# Side-chain replacements in a nanobody against 7,8-dihydroneopterin aldolase

The target was bacterial 7,8-dihydroneopterin aldolase: MRARRGADGGPGYRGAVTVTVELYGLEVAGAHGVEEEERRRPQPFLYDLWLEVPDAATSDRLEATVDYRDVVSCVQEVSAGRQFQLLEAMAAAVADALVDGFELEAARVRVRKPSVRLEASVEWTAATVERRRP

The starting nanobody, numbered sequentially rather than by an antibody scheme, was: EVQLQASGGGFVQPGGSLRLSCAASGATRSRPLMGWFRQAPGKEREFVSAIGSRFTDTHYYADSVKGRFTISRDNSKNTVYLQMNSLRAEDTATYYCAWLSNVSALDEADYWGQGTQVTVSS

Predicted starting complex, target first:
């Protein structure tokens, strides 16, 4: 592999390296679901996050990355602030809030519902949404 | 521990306006929502409005106040506001601010500040 680093991007080059910060299995209780009985009390949902951060691989600075504690707080606010019916809507709302609140290049969000009731045994259902900064 | 101080109540004529403030100190980001409740004499405490405490601008209003009340926050001051316009006699109550865990449990606020009295009388 041969690449002339200075010739391909010069100072501030970002096209060759993308860093994804990941968080898996964030459990947030929320009153979400299609049926009204599901929305009467919180149930557990699991969030998996893939956050593309700008230029984090070329800087070893805390300011150049996301703080996991703030990410958790953001997800909790989105979940607490609405009663969603669909996992797709939940994932989209969280992805939007993360892209806007942390100036990410992109956020991919999967919301898993482990308490789903079907005639067959299912561990969980999920929806995944990705939002990219325009 | 979160400490909440509500202020801005007073006497106003029907159709008037008031702005309530709730200043928070301590661990102000330990709950996802901040909100307002009210209690009139002889009645149960009822939800008025809520807002995301830090990151989201999602706003919630009880049906009885939609279009008349506006909730907002100033993160630089750790303060939440309730602008109350077009006040009516039935808005007379003690108004409380609170930290909330989610919109599905709005009547189960985690922590309450002292209330501020709003009186609307002709």
């Amino acid at each position: 592999m041969r690449a002339r680093r200075g010739a391909d991007g010069g100072p501030g080059y970002r096209g060759a390296v993308t860093v994804t910060v990941e968080l898996y299995g964030l459990e947030v209780a929320g009153a979400h679901g299609v049926e009204e009985e599901e929305r009467r009390r919180p149930q557990p949902f699991l969030y998996d996050l893939w956050l593309e951060v700008p230029d984090a691989a070329t800087s070893d600075r805390l300011e150049a990355t996301v703080d996991y504690r703030d990410v958790v707080s953001c997800v909790q606010e989105v979940s607490a602030g609405r009663q969603f019916q669909l996992l797709e809507a939940m994932a989209a709302a969280v992805a939007d809030a993360l892209v806007d609140g942390f100036e990410l290049e992109a956020a991919r969000v999967r919301v898993r519902k482990p308490s789903v009731r079907l005639e067959a045994s299912v561990e969980w259902t999920a929806a995944t949404v990705e939002r990219r900064r325009p | 521990e979160v400490q909440l101080q509500a202020s801005g109540g007073g006497f106003v004529q029907p159709g008037g306006s008031l702005r309530l403030s709730c200043a928070a100190s301590g661990a102000t980001r330990s709950r996802p929502l901040m909100g307002w409740f009210r209690q009139a004499p002889g009645k149960e405490r009822e939800f008025v409005s809520a807002i995301g405490s830090r990151f989201t601008d999602t706003h919630y209003y009880a049906d009885s106040v939609k279009g008349r009340f506006t909730i907002s926050r100033d993160n630089s001051k750790n303060t939440v506001y309730l602008q109350m316009n077009s006040l009516r006699a039935e808005d007379t109550a003690t108004y409380y601010c609170a930290w909330l865990s989610n919109v599905s449990a709005l009547d189960e606020a985690d922590y309450w500040g002292q209330g501020t009295q709003v009186t609307v009388s002709s």

All structures and binding effects described here were computed, not measured.

## 1. G52→K/T58→N

The G52→K/T58→N variant was predicted to bind less tightly than the starting design, which remained the current lead. Both positions lay in the binder's CDR2 loop, where G52 had grazed target E77 and T58 had grazed target G81 and R82. The variant could not be placed reliably on the target. Lysine might seem a natural partner for glutamate, but it may have lacked room here, although its effect was not isolated.

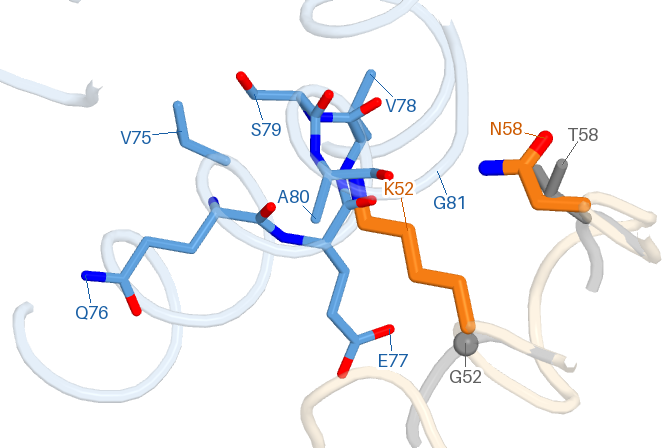
G52→K/T58→N laid onto the earlier pose near target E77 and G81, with old side chains in gray, new ones in orange and target residues in blue. These views use one predicted model apiece and draw its polar contacts as dashes; a bond that most other predictions lack is treated as absent in the text.

## 2. L33→N/R54→G

For L33→N/R54→G, the computed verdict was a loss. Binder L33 in CDR1 had rested against target A80, while R54 in CDR2 had formed a salt bridge with target D70 and a backbone hydrogen bond to target E77. No dependable pose emerged afterwards. Making a nonpolar contact polar could have hurt, as could removing the charge pair and loosening the loop with glycine.

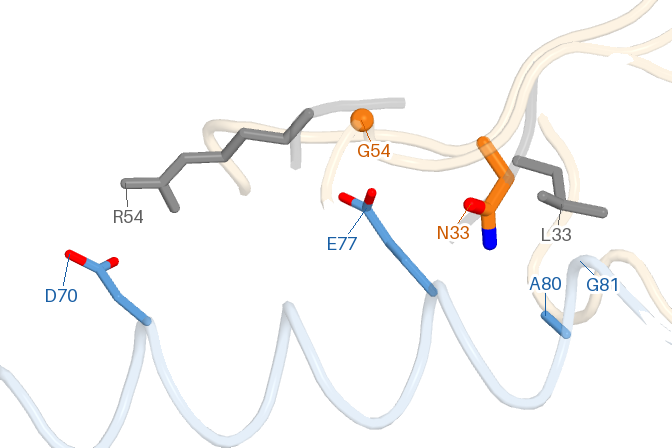
L33→N/R54→G laid onto the earlier pose, with target D70, E77, A80 and G81.

## 3. P32→E/R54→G

With P32→E/R54→G made, the binder was expected to bind worse. Its CDR1 residue P32 had sat against Q76, E77 and A80 on a target helix. The variant's placement was uncertain, but a glutamate there would have approached the like charge of target E77, while glycine again removed the side chain that paired with target D70.

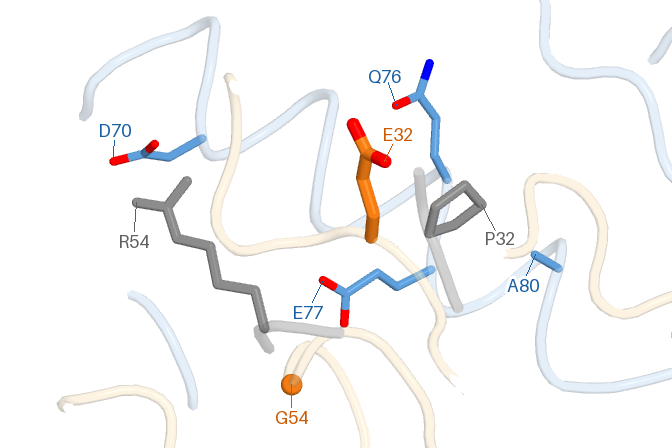
P32→E/R54→G laid onto the earlier pose, with target D70, Q76, E77 and A80.

## 4. P32→T/F55→E

The modelled interface after P32→T/F55→E was plausibly less stable. Binder F55 in CDR2 had lain across target D70, S73, C74, E77 and F102, and the variant gave no trustworthy pose. Putting a carboxylate between two acidic residues, in place of an aromatic ring, probably cost packing and added repulsion. Losing the rigid proline may also have mattered.

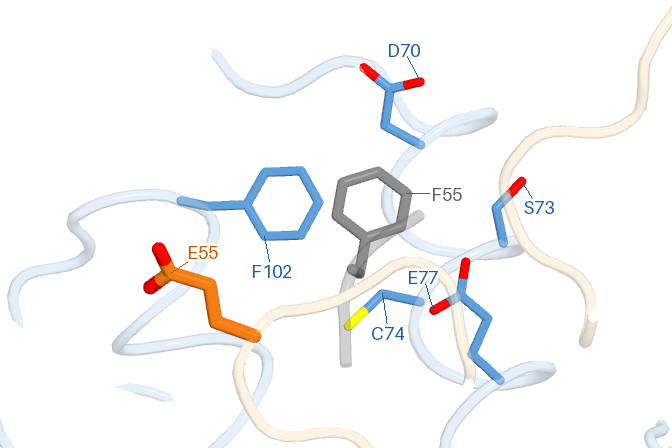
F55→E laid onto the earlier pose, among target D70, S73, C74, E77 and F102.

## 5. T58→D

With T58→D in place, the target was predicted to be engaged worse than by the current lead, still the starting design. Binder T58 had only brushed target G81 and R82, and the variant had no well-defined binding mode. Aspartate could in principle have paired with that arginine, so the contacts did not explain the loss.

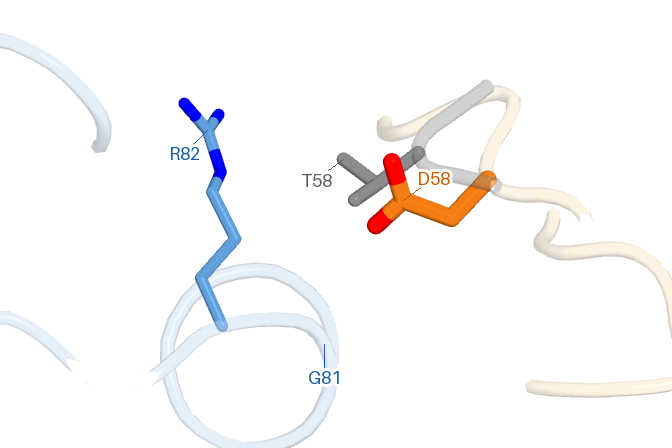
T58→D beside target G81 and R82.

## 6. G52→A/N102→M

With G52→A/N102→M, the binder held the target more firmly in the prediction, and this variant became the current lead. Where binder G52 had scarcely reached target E77, A52 packed against it. In CDR3, N102 had contacted target A80, whereas M102 reached P42 in a target loop. A methyl group can fill a small gap, and flexible, nonpolar methionine suits a proline ring. Either replacement, or both, could have supplied the gain.

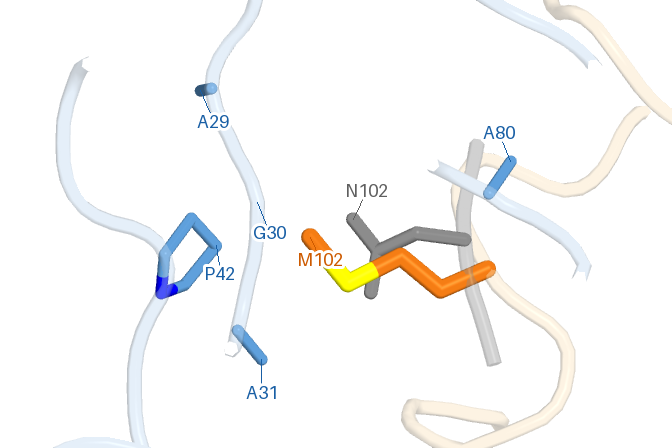
N102→M with target A29, G30, A31, P42 and A80.

## 7. R54→L

The R54→L variant was expected to bind less tightly than the current lead and was dropped. Leucine could not reproduce the salt bridge from binder R54 to target D70, and no reliable pose was found. Unlike trials 2 and 3, this one changed position 54 alone, giving direct support to the inference that the arginine mattered, probably through its charge and reach.

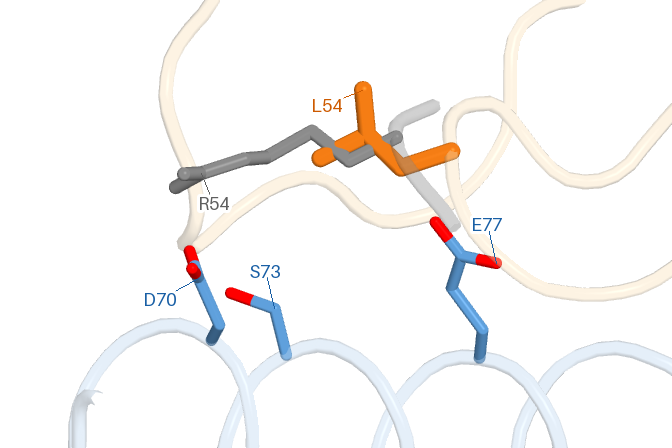
R54→L near target D70, S73 and E77.

## 8. T58→D/E108→Q

The predicted verdict on T58→D/E108→Q was a gain, and both replacements were carried forward. Binder T58 had made no lasting contact in the current lead, whereas D58 lay against target R82, though without a modelled salt bridge. Position 108 in CDR3 had no steady target partner before or after. Elsewhere, binder T56 lost a hydrogen bond to target E77 but kept the one from its backbone.

T58→D alone had fared worse in trial 5. The difference might have come from E108→Q, which offset the added negative charge, or from the replacements adopted in trial 6.

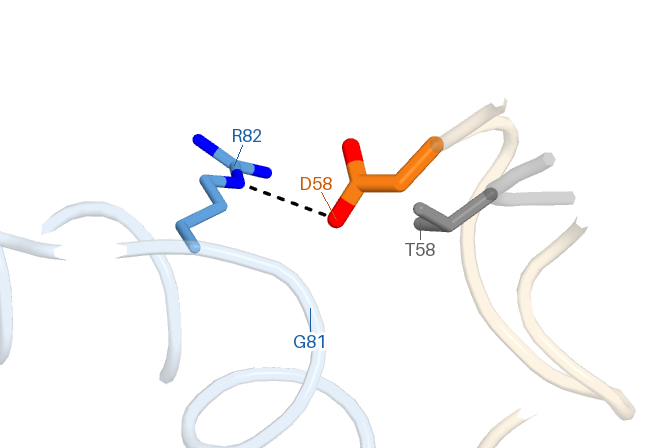
T58→D next to target G81 and R82.

## 9. A52→L

Once A52→L was made, the binder was predicted to bind far worse, and alanine stayed. Binder A52 had fitted against target E77, but the leucine variant could not be positioned with confidence. Together with the glycine and lysine designs, this suggested a space large enough for a methyl group and little more.

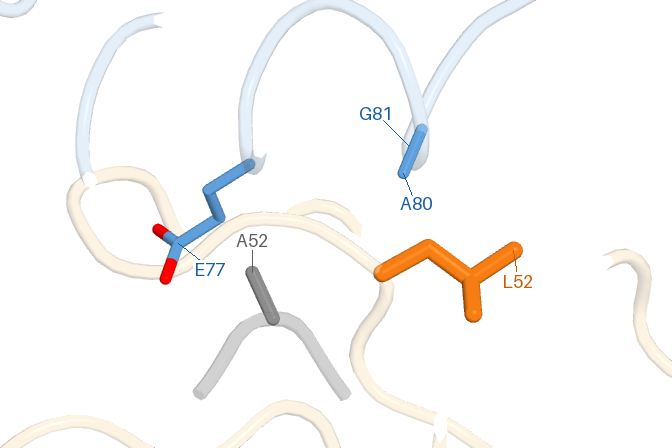
A52→L laid onto the earlier pose, with target E77, A80 and G81.

## 10. F55→W

After F55→W, the computed interface was plausibly more stable, and the variant became the current lead. Binder W55 kept phenylalanine's packing against target D70, C74, E77 and F102, along with the backbone hydrogen bond to E77. It also reached target G101 and hydrogen-bonded to target S73, which phenylalanine had merely leaned on. Tryptophan's broader ring and indole NH apparently suited a patch offering both a packing surface and a hydroxyl partner.

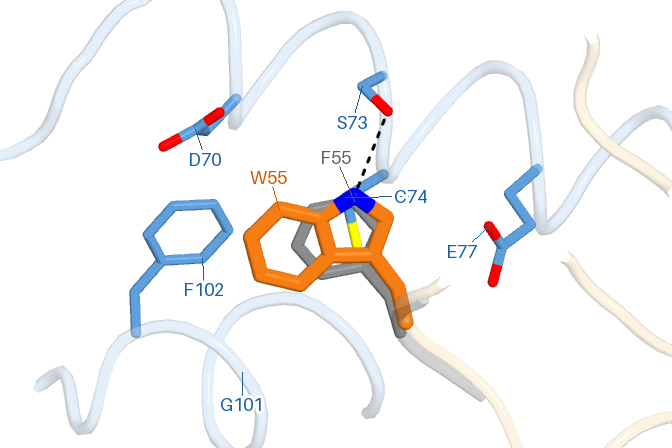
F55→W among target D70, S73, C74, E77, G101 and F102.

## 11. W55→Y/V103→A

With W55→Y/V103→A in place, modelled engagement of the target was far worse than with the current lead. Binder W55 had filled the patch just described, while V103 in CDR3 had packed against target G81 and R82 and shared a main-chain hydrogen bond with target A80. No convincing pose remained. Tyrosine offered a smaller ring with a differently placed donor, and alanine lacked valine's branches, so either site may have suffered.

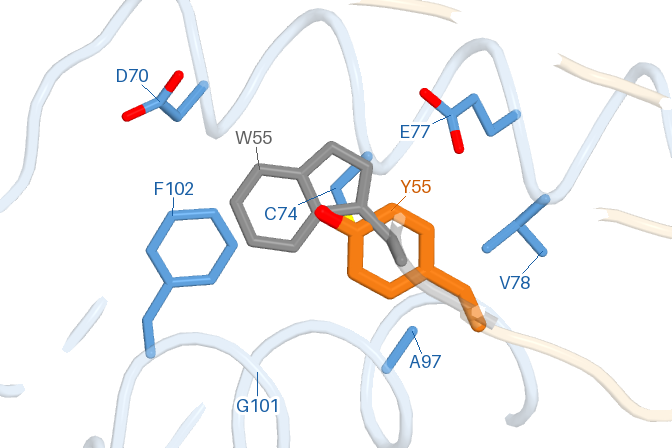
W55→Y with target D70, C74, E77, G101 and F102.

## 12. A52→L

With A52→L, now tried alongside W55, the binder was predicted to hold the target far less firmly. The contact between binder A52 and target E77 again gave way to an unresolved pose. The improvement at position 55 did not rescue leucine, consistent with crowding at position 52.

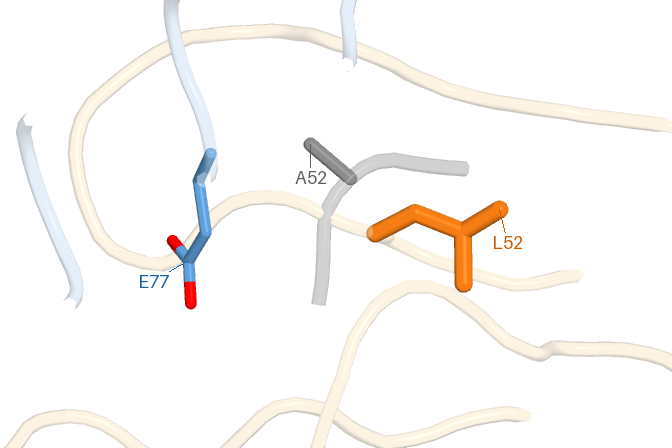
A52→L beside target E77.

## 13. S53→K/T56→V

The S53→K/T56→V variant was computed to bind far less tightly than the current lead. Both CDR2 residues had made backbone hydrogen bonds to target E77, and the variant had no credible placement. Backbone bonds can survive a replacement, but only if the loop keeps its shape. A long lysine, or the loss of either hydroxyl group, may have disturbed that shape.

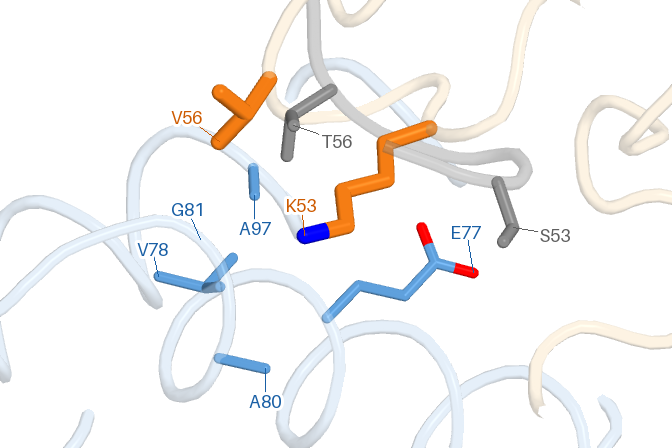
S53→K/T56→V near target E77, V78, A80 and G81.

## 14. S30→N/S104→L

For S30→N/S104→L, the modelled verdict was a gain, and the pair joined the current lead. In CDR3, S104 had touched target Q83, whereas L104 nestled against target A31, R40, R41 and P42. Alanine, proline and the aliphatic stems of arginines can make a good seat for leucine despite the nearby charges.

In CDR1, S30 had lacked a persistent contact, and N30 only skimmed target Q76, but neighboring binder R29 gained a backbone hydrogen bond to target S73. Both loops changed their contacts, so neither replacement could take sole credit.

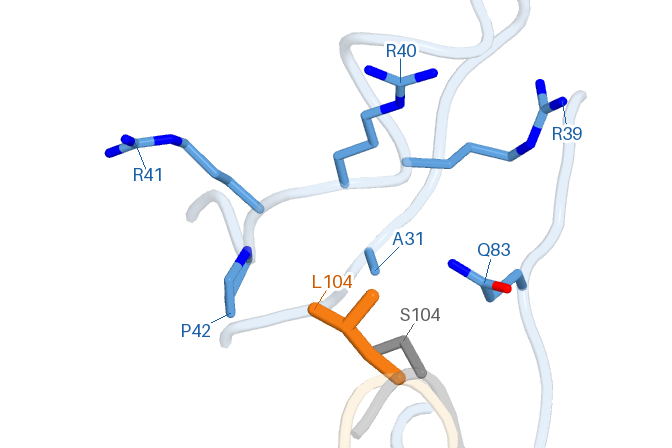
S104→L with target A31, R39, R40, R41, P42 and Q83.

## 15. S101→L

With S101→L made, the binder was expected to bind about equally well, and the current lead kept its serine. Either side chain at this CDR3 position made only glancing contact with target A80. The extra nonpolar surface presumably earned little because it found almost nothing to pack against.

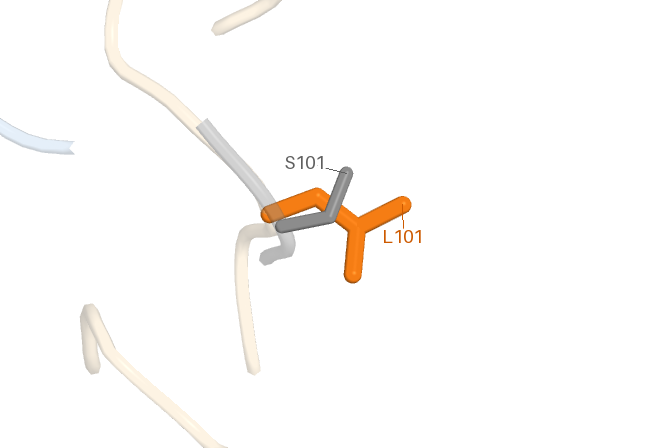
S101→L, with no target residue close enough to be drawn.

## 16. R54→Y/L104→D

The predicted interface after R54→Y/L104→D was plausibly less stable, and neither replacement was kept. Binder Y54 retained the backbone hydrogen bond to target E77 but lost the salt bridge with target D70. Binder D104 touched target A31 and Q83, giving up leucine's contacts with target R40, R41 and P42 and forming no salt bridge with either arginine. The missing charge pair, the reduced packing or both could have accounted for the decline.

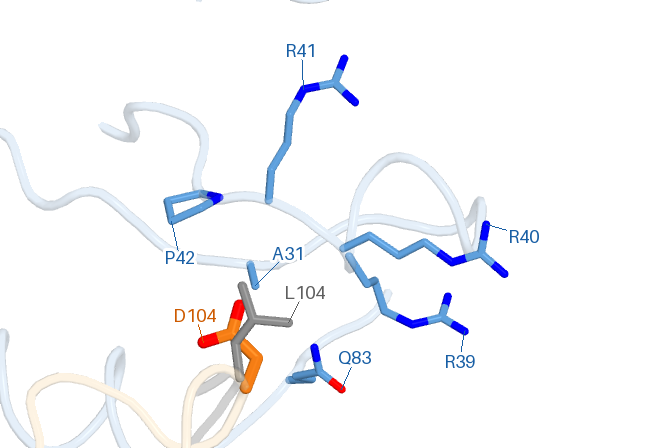
L104→D with target A31, R39, R40, R41, P42 and Q83.

## The final design and what the target wanted

The best design overall came from trial 14 and carried S30→N/G52→A/F55→W/T58→D/N102→M/S104→L/E108→Q: EVQLQASGGGFVQPGGSLRLSCAASGATRNRPLMGWFRQAPGKEREFVSAIASRWTDDHYYADSVKGRFTISRDNSKNTVYLQMNSLRAEDTATYYCAWLSMVLALDQADYWGQGTQVTVSS

It was predicted to bind far better than the starting design, although its modelled interface was only moderately certain.

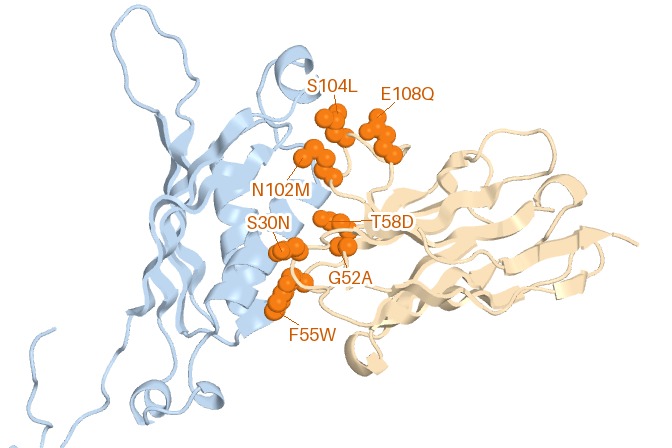
The whole final complex, with the target in pale blue, the binder in pale orange and the side chains that differ from the start as orange spheres.

The predictions favored a binder whose CDR2 fitted closely against the target helix bearing D70 and E77. Binder residues 53 to 56 made backbone hydrogen bonds to target E77. Around those bonds, the preferred side chains were a small alanine at 52, an arginine at 54 to pair with target D70, and a tryptophan at 55 for broad packing and a hydrogen bond to target S73. The small hydroxyl residues at 53 and 56 were worth keeping, though they were tested only together.

In CDR3, the favored designs had nonpolar side chains: M102 against target P42 and A80, V103 against target G81 and R82, and L104 against target A31 and R40 to P42. Each was varied only as part of a pair, so their individual contributions remained inferences. Supporting contacts came from binder P32 on the helix, R29 in a salt bridge with target D70 despite the like charge of target R69 nearby, and Y60 hydrogen-bonded to the backbone of target G81. Aspartate at binder position 58 appeared acceptable only in some sequence contexts.

The predictions disfavored bulk at binder position 52 and loss of the arginine at 54. They also went against paired replacements that shrank 55 and 103, put lysine at 53, or placed acids at 32, 55 or 104. An opposite charge nearby on the target was not enough to make a charged replacement useful, and the favored side chains were generally those that fitted the available space while preserving the backbone hydrogen bonds.